The binder covers a largely hydrophobic surface of gluconokinase: a strand near the start of the target chain and the helices on either side. One binder strand pairs with that strand, while the binder's first two helices lie against its flanks.

Target sequence: MIIILMGVAGSGKTTIGQALATALGWPFYDGDDFHPPANIDKMTRGIPLTDADRDPWLRAIHAHMTALTQRQQPAVVACSALKQMYREP

Starting binder, a 91-residue minibinder: QLLKEMLKLLRELKPKEIYVFHIRMPKGYSKKELEKAGKEIAKVIKKYRGTKELDKELSKLIKKIYKKAKKLAGDDDEDAFFNIDPIVVDQ

The predicted pose of the binder on its target:
């Protein structure tokens, strides 16, 4: 079983997800950790990501989910929504 | 739009037991209450995993949690939501 929590920054997804994973005894993954360094750099500077920027991030998450499913590893994953960057100003 | 693209990619995996929760909790909902919600979801999963009742019991719990969160945060946060995505239901 894989549980995915989706929402914007401040949505509660990470706090709920971490508590859920701890109570289940499952690993917790923050989907934002799968961004390439260039995307992290843009997000730190407050620069919006383009669709091209997001493609390698989506592929990395997909690869991670595929690996978890193939080895039947239960997990909780938090994923940010598109508009996280617009909330900072 | 990104959420739709992510869901499309996840559906390509076609694994059983993928649950997607779409969350926007109200601003006034405390960290303690968020942690409690996670623990309550875990209890339902532990009790009903592998049964046909799991989806129903999760949906009941999610509605209860959201209703409580709106009361604590007040009535003016129209953007708040907490849903289970249909990917799991459509297996």
């Amino acid at each position: 079983m894989i549980i995915i929590l989706m929402g914007v920054a401040g949505s509660g997804k990470t706090t709920i997800g971490q508590a859920l994973a701890t109570a289940l005894g499952w690993p917790f993954y923050d989907g934002d950790d799968f961004h390439p360094p260039a995307n992290i750099d843009k997000m730190t500077r407050g620069i919006p990501l383009t669709d091209a920027d997001r493609d390698p991030w989506l592929r990395a998450i997909h690869a991670h989910m595929t690996a978890l499913t193939q080895r039947q590893q239960p997990a909780v994953v938090a994923c940010s929504a598109l508009k996280q960057m617009y909330r900072e100003p | 739009q990104l959420l739709k693209e992510m869901l499309k990619l996840l559906r390509e995996l076609k694994p059983k037991e993928i649950y997607v929760f779409h969350i926007r909790m109200p601003k006034g909902y405390s960290k303690k209450e968020l942690e409690k919600a996670g623990k309550e979801i875990a209890k339902v999963i532990k009790k009903y995993r592998g049964t046909k009742e799991l989806d129903k019991e999760l949906s009941k719990l999610i509605k209860k949690i959201y209703k409580k969160a709106k009361k604590l945060a007040g009535d003016d946060d129209e953007d708040a939501f907490f849903n289970i995505d249909p990917i799991v239901v459509d297996q």

All structures and binding effects here are computed predictions, not measurements. Each variant is built on the current lead, initially the starting binder. Residues belong to the binder unless assigned to the target.

## Variant 1

What is the binding outcome of p.Leu10Met/p.Arg24Tyr/p.Lys39Trp/p.Ile45Ser?

Prediction: A reduction. Met10, Tyr24 and Trp39 all add contacts, but in the second helix, Ser45 only grazes target Met1, Ile3 and Leu24, where isoleucine fits snugly. Losing that hydrophobic cover probably outweighs the gains, and the starting binder stays.

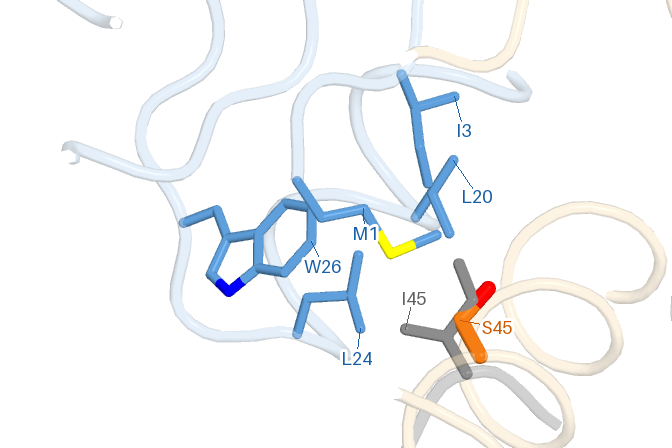
Position 45 with p.Ile45Ser (old side chain gray, new orange) beside target Met1, Ile3 and Leu24 (blue). In every panel, a dashed line is a polar contact in that particular model; some don't hold up in repeat predictions, and the text doesn't count them.

## Variant 2

Is binding worse or better with p.Ile23Asn/p.Met25Leu/p.Ile45Arg/p.Leu54Asn?

Prediction: Far worse, with no reliable bound structure. In the lead, strand residue Ile23 rests against target Leu5, Lys13 and Ile16. Polar groups here and at 45 plausibly suit their greasy surroundings poorly.

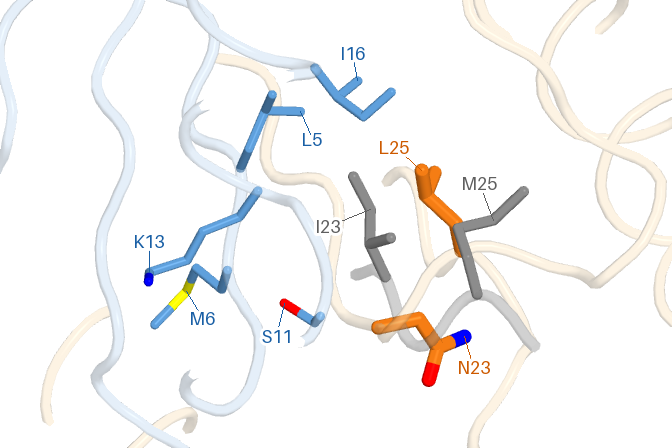
The replacements p.Ile23Asn/p.Met25Leu near target Leu5, Ser11, Lys13 and Ile16.

## Variant 3

If p.Tyr19Glu/p.Phe21Met/p.Gly38Trp/p.Leu54Tyr were made, would binding suffer?

Prediction: Yes, severely; the complex cannot be modelled with confidence. The lead's Tyr19 and Phe21 pair with the target strand, and Gly38 sits close to target Ile16, Ala19 and Leu20. Tryptophan may not fit there, though the strand changes could also contribute.

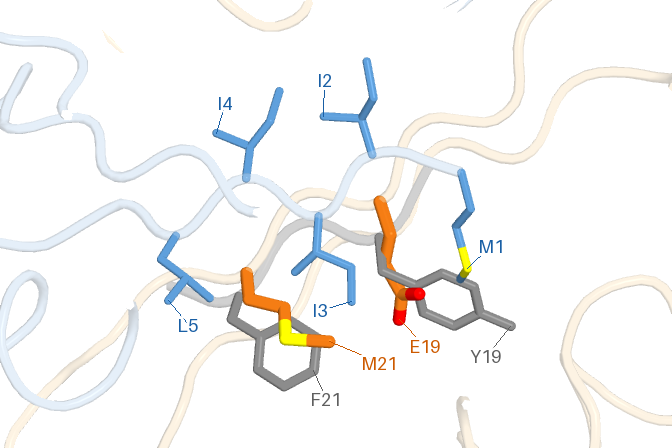
The replacements p.Tyr19Glu/p.Phe21Met along target Met1 through Leu5.

## Variant 4

Were the current lead to acquire p.Gln1Gly/p.Leu10Asn/p.Arg24Lys/p.Ile45Gly, which way would binding move?

Prediction: Sharply downward, with no dependable placement. Leu10, in the first helix, normally meets target Ile4. Asparagine there and glycine at 45 probably strip hydrophobic support from both sides of the strand.

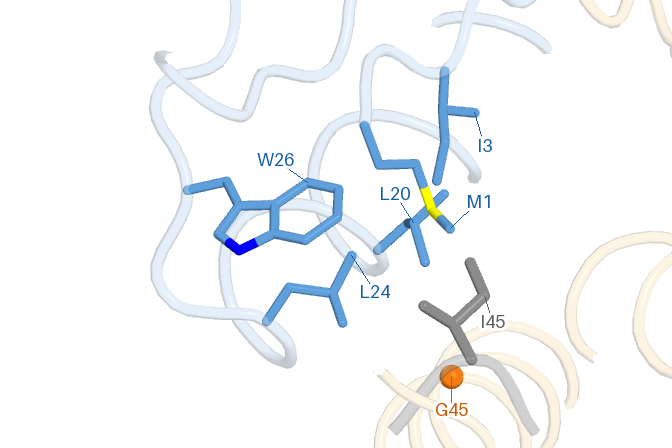
The p.Ile45Gly replacement, overlaid on the earlier design's pose, near target Met1, Ile3 and Leu24.

## Variant 5

What is the binding outcome of p.Leu3Ile/p.Phe21Ala/p.Leu34Arg/p.Gly38Thr?

Prediction: A reduction, and the binder shifts. Ala21 keeps its backbone hydrogen bonds but loses target Ile3, while Arg34 gives up leucine's hold on target Gly12, Thr15 and Ile16. Thr38 reaches target Ala19 and Leu20, apparently without compensating.

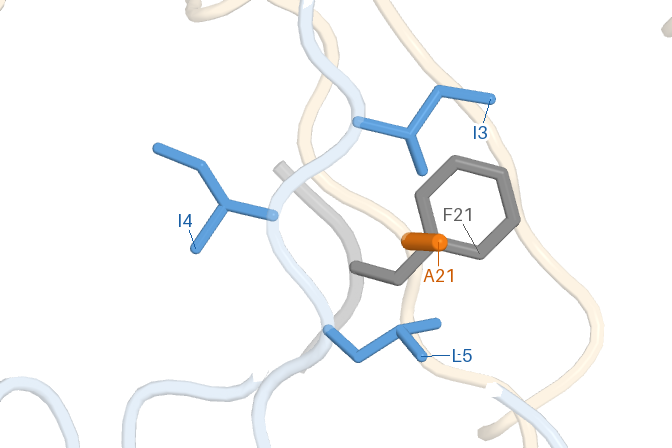
The p.Phe21Ala replacement beside target Ile3, Ile4 and Leu5.

## Variant 6

Is binding worse or better with p.Leu10Gln/p.Phe21Ala/p.Gly38Asp/p.Arg49Pro?

Prediction: Much worse, and no convincing complex emerges. Variant 5 still docks with Ala21, so suspicion falls on polar Gln10 and charged Asp38 facing hydrophobic surfaces, or on removing Arg49 from target Met1.

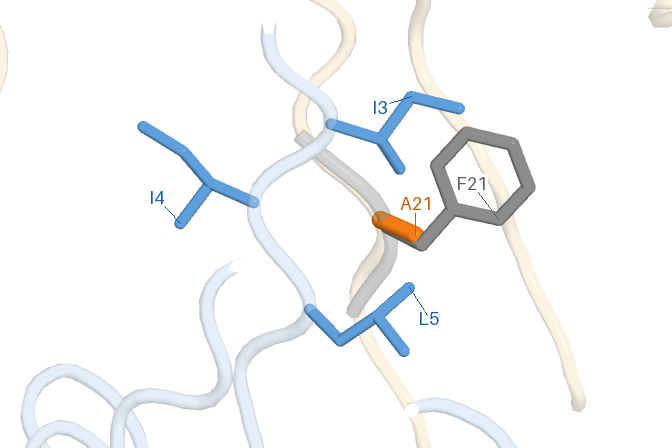
Position 21 with p.Phe21Ala, facing target Ile3, Ile4 and Leu5.

## Variant 7

If p.Leu9Trp/p.Phe21Tyr/p.Lys31Thr/p.Glu35Arg were made, would binding suffer?

Prediction: No, it would hold steady. Tyr21 keeps phenylalanine's contacts, and Arg35 touches target Ala19 as glutamate does. Trp9 spreads beyond target His62 to Leu58 and Arg59 without net benefit, so the lead is unchanged.

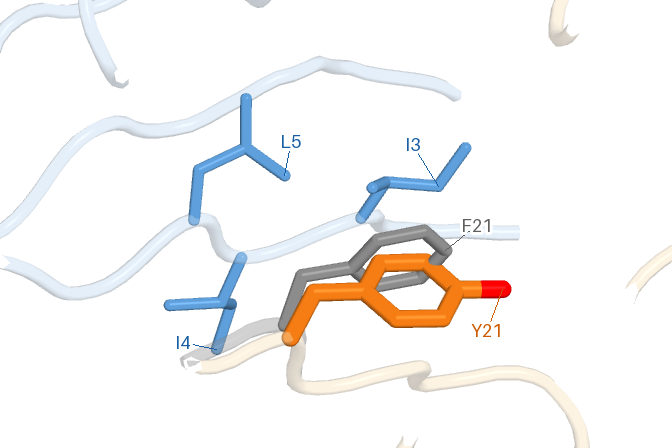
The p.Phe21Tyr replacement beside target Ile3, Ile4 and Leu5.

## Variant 8

Were the current lead to acquire p.Glu5Arg/p.Tyr19His/p.Val20Ser/p.Met25Tyr, which way would binding move?

Prediction: Probably nowhere. Arg5 forms salt bridges with target Asp51 and Asp55, and His19 preserves strand pairing. However, Ser20 loosens valine's contact with target Ile4 and Met6, and Tyr25 trades a backbone bond to target Ser11 for contact with target Ile16. Gains and losses may cancel, and none is kept.

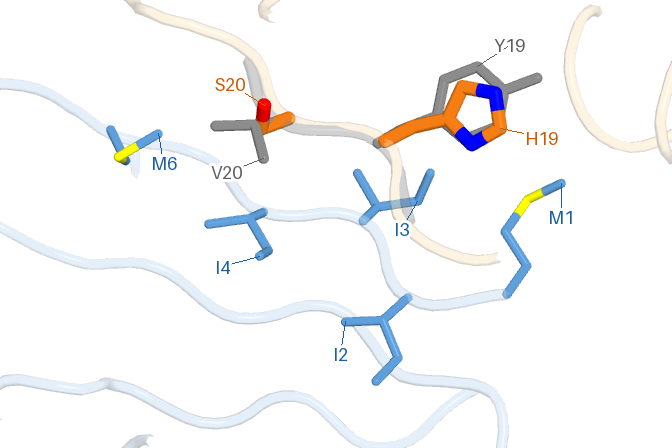
The replacements p.Tyr19His/p.Val20Ser near target Met1, Ile3, Ile4 and Met6.

## Variant 9

What is the binding outcome of p.Glu5Arg/p.Leu10Phe?

Prediction: An improvement, and both are carried forward. Glu5 only skims target Leu58, whereas Arg5 lies against it and forms a salt bridge with target Asp55. Phe10 extends beyond target Ile4 to Met6 and Met65. Complementary charge and fuller hydrophobic packing may both help.

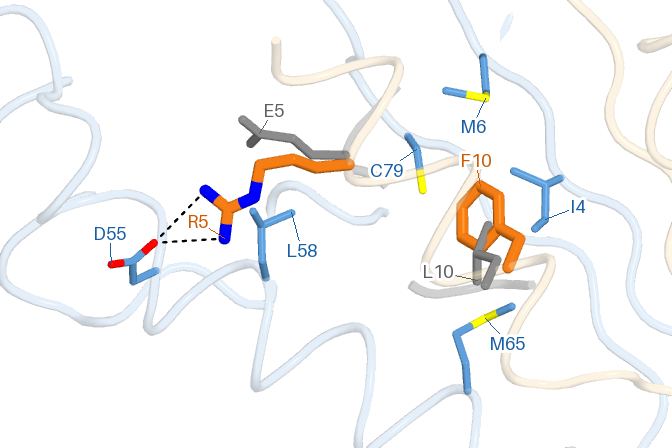
The replacements p.Glu5Arg/p.Leu10Phe among target Ile4, Met6, Asp55, Leu58 and Met65.

## Variant 10

Is binding worse or better with p.Arg24Tyr/p.Asp79Glu?

Prediction: Neither; the current lead stands. Tyr24 settles onto target Val8 and Ser11, which arginine just brushes, while Glu79 loses a faint contact with target Arg87. Both positions seem peripheral.

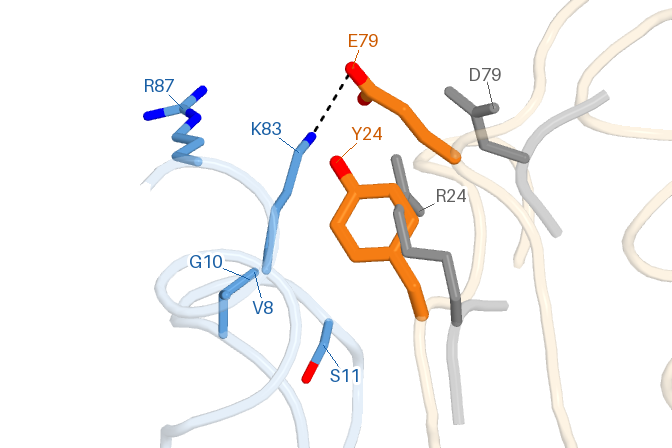
The replacements p.Arg24Tyr/p.Asp79Glu near target Val8, Ser11 and Arg87.

## Variant 11

If p.Glu35Val/p.Ile45Gly were made, would binding suffer?

Prediction: Yes, badly, leaving no trustworthy pose. Glu35 touches target Ala19 but tolerates arginine in variant 7. Gly45 is the likelier cause, since it removes the side chain covering target Ile3 and Leu24 and may destabilize the helix.

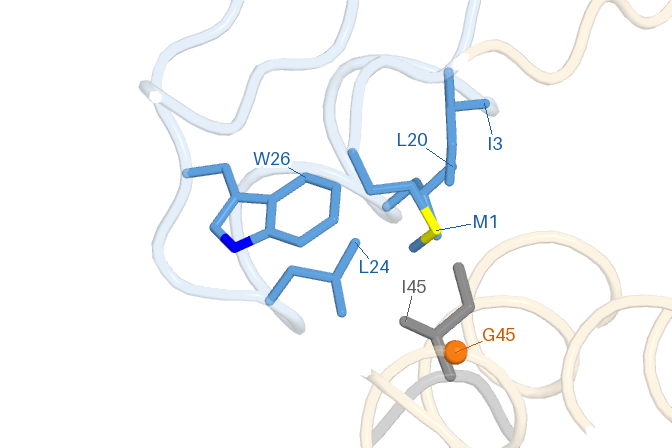
The p.Ile45Gly replacement near target Met1, Ile3 and Leu24.

## Variant 12

Were the current lead to acquire p.Leu13Gln/p.Glu17His/p.Arg24Trp/p.Ala42Leu, which way would binding move?

Prediction: Steeply downward, with the binder's position uncertain. The lead's Leu13 rests on target Met65 and Thr66, and Ala42 on target Ala23 and Leu24. Glutamine's polar amide may suit the first site poorly, and leucine may crowd the second.

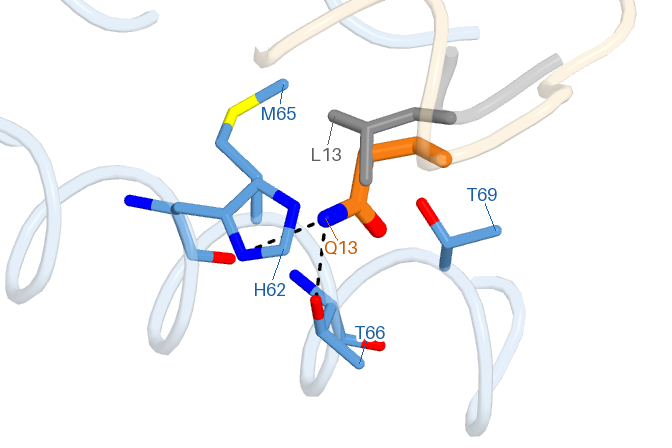
The p.Leu13Gln replacement near target His62, Met65 and Thr66.

## Variant 13

What is the binding outcome of p.Leu2Val/p.Leu13Gln/p.Lys39Met/p.Ile41Lys?

Prediction: A large reduction, without a credible complex. Gln13 recurs, shorter Val2 may not span leucine's site at target Arg54, Trp57, Leu58 and Ala81, and Lys41 brings charge to target Leu20. Any of these could be responsible.

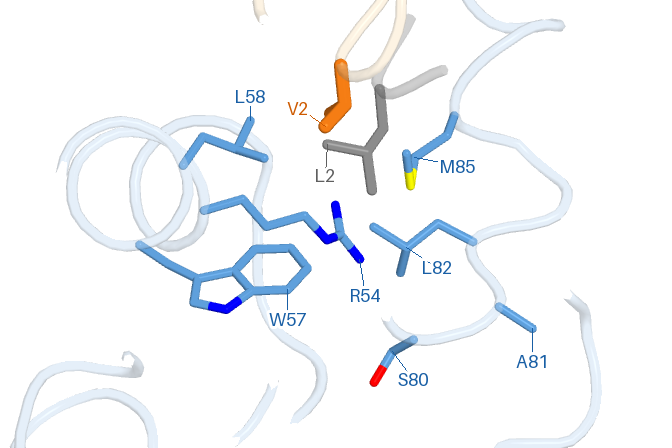
The p.Leu2Val replacement near target Arg54, Trp57, Leu58 and Ala81.

## Variant 14

Is binding worse or better with p.Leu9Met/p.Pro15Glu/p.Ile18Leu/p.Phe21Ile?

Prediction: Better, and all four enter the current lead. Met9 reaches beyond target His62 to Leu58 and Ile61. In the loop, where proline makes no steady contact, Glu15 hydrogen-bonds to target Thr69 and the backbone of target Met1. Leu18 and Ile21 preserve existing strand contacts, so the gain plausibly comes from positions 9 and 15.

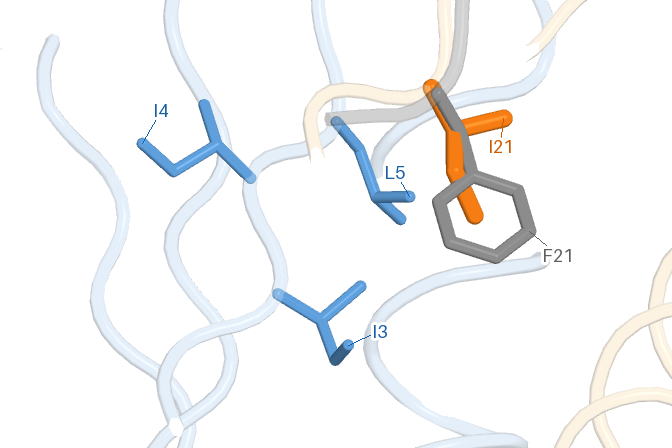
The p.Phe21Ile replacement beside target Ile3, Ile4 and Leu5.

## Variant 15

If p.Leu2Tyr/p.Glu15Pro were made, would binding suffer?

Prediction: Yes, so neither is kept. Pro15 forfeits glutamate's hydrogen bonds and packing. Tyr2 gains a bond to the backbone of target Asp51 but leaves target Trp57 and Met85. Either loss could explain the decline.

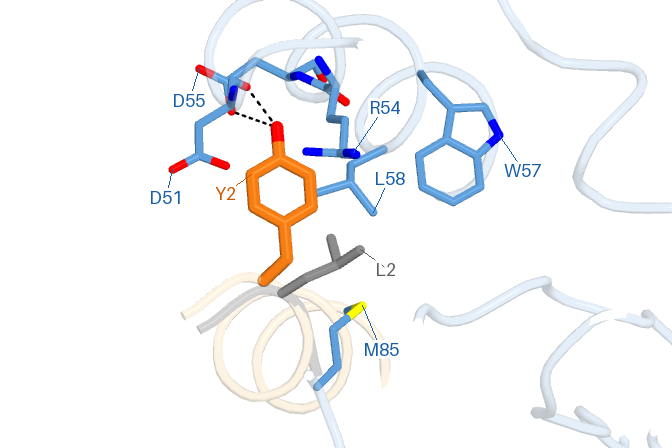
The p.Leu2Tyr replacement near target Asp51, Arg54, Trp57 and Leu58.

## Variant 16

Were the current lead to acquire p.Leu13Thr/p.Glu15Val/p.Arg24Asn/p.Ile45Val, which way would binding move?

Prediction: It most likely stays flat, and the lead remains. Thr13 still touches target Met65, and Val45 loses target Ile3 but covers target Met1, Leu24 and Trp26. Val15 packs on target Met1 and Ile2 without glutamate's hydrogen bonds, suggesting these are dispensable. Asn24 removes a positive charge near target Lys83, perhaps offsetting small losses.

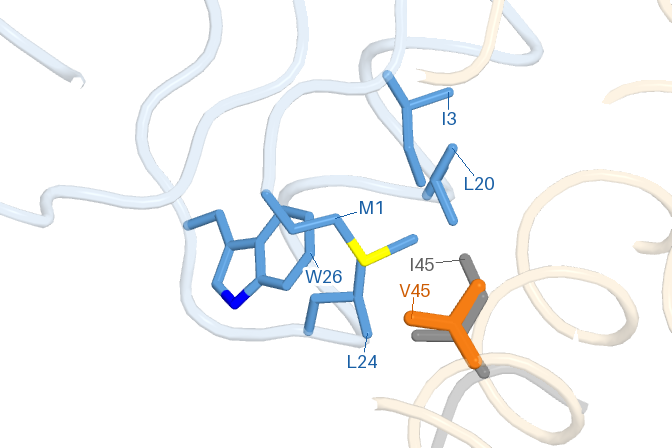
The p.Ile45Val replacement near target Met1, Ile3, Leu24 and Trp26.

## Variant 17

What is the binding outcome of p.Glu15Val/p.Leu18Val/p.His22Tyr/p.Ile23Val?

Prediction: No meaningful shift, so none is retained. Val15 again keeps loop contact, while Val18 loosens from target Ile4. Tyr22 exchanges a hydrogen bond to target Tyr86 for packing on target Met6 and Leu82, and Val23 swaps target Ile16 for Gly12 and bonds to target Ser11. These trades appear to balance.

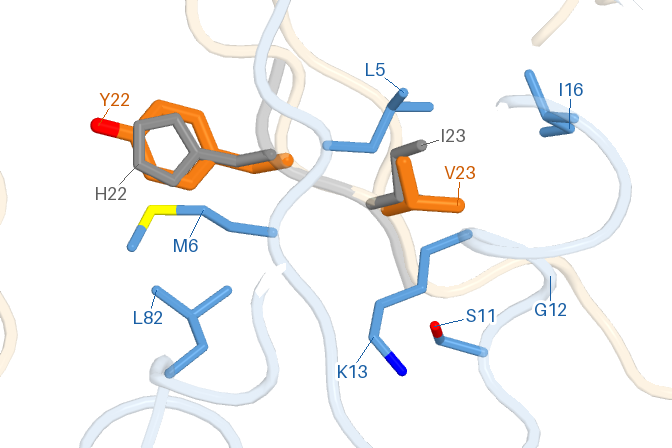
The replacements p.His22Tyr/p.Ile23Val near target Leu5, Met6, Gly12 and Leu82.

## Variant 18

Is binding worse or better with p.Leu3Glu/p.His22Lys/p.Ile23Val/p.Leu34Met?

Prediction: Better, and all four are adopted. Glu3 and Lys22 both touch target Leu82, replacing contacts with target Met6 and Tyr86, respectively. Val23 again trades target Ile16 for Gly12, and Met34 keeps leucine's partners. The contacts do not clearly explain the gain.

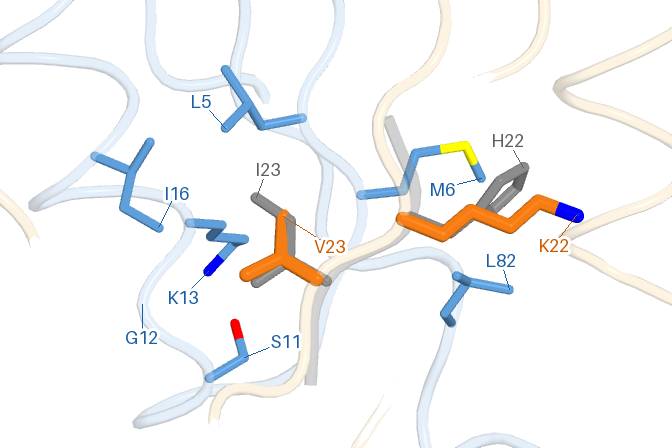
The replacements p.His22Lys/p.Ile23Val near target Leu5, Gly12, Lys13 and Leu82.

## What the target favors

Variant 18, which also carries the replacements of variants 9 and 14, is the best design. Its interface is confidently modelled, and it is predicted to bind far better than the starting binder.

Final sequence: QLEKRMLKMFRELKEKELYVIKVRMPKGYSKKEMEKAGKEIAKVIKKYRGTKELDKELSKLIKKIYKKAKKLAGDDDEDAFFNIDPIVVDQ

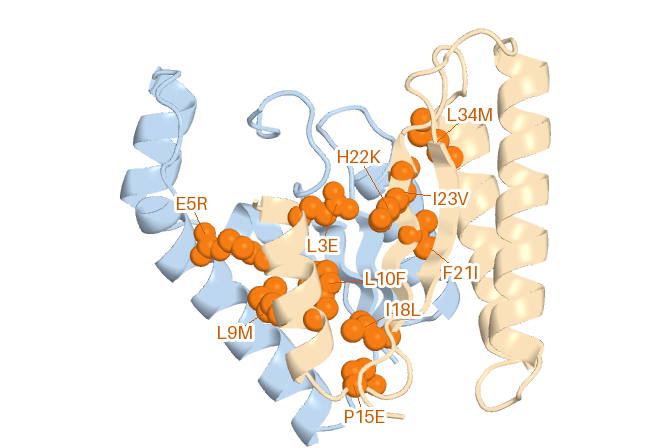
The final complex, with the target pale blue, the binder pale orange and side chains that differ from the start as orange spheres.

The predictions favor a binder strand whose residues 17, 19, 21 and 23 form backbone bonds with target Ile2, Ile4 and Met6. Aromatic residues or isoleucine suit position 21, and isoleucine or valine suits 23.

In the first helix, they favor Leu2 against target Trp57, Arg5 beside target Asp55, and hydrophobic Met9, Phe10 and Leu13 over the patch around target Ile4, Ile61 and Met65. Loop position 15 does well with glutamate or valine reaching the start of the target chain. In the second helix, they favor leucine or methionine at 34, small residues at 38 and 42, isoleucine at 41, and isoleucine or valine at 45.

The predictions disfavor variants with polar amides at 10, 13 or 23, charge at 34, 38 or 41, bulk at 38 or 42, or glycine, serine or arginine at 45. Because replacements always come in groups, each of these preferences is an inference.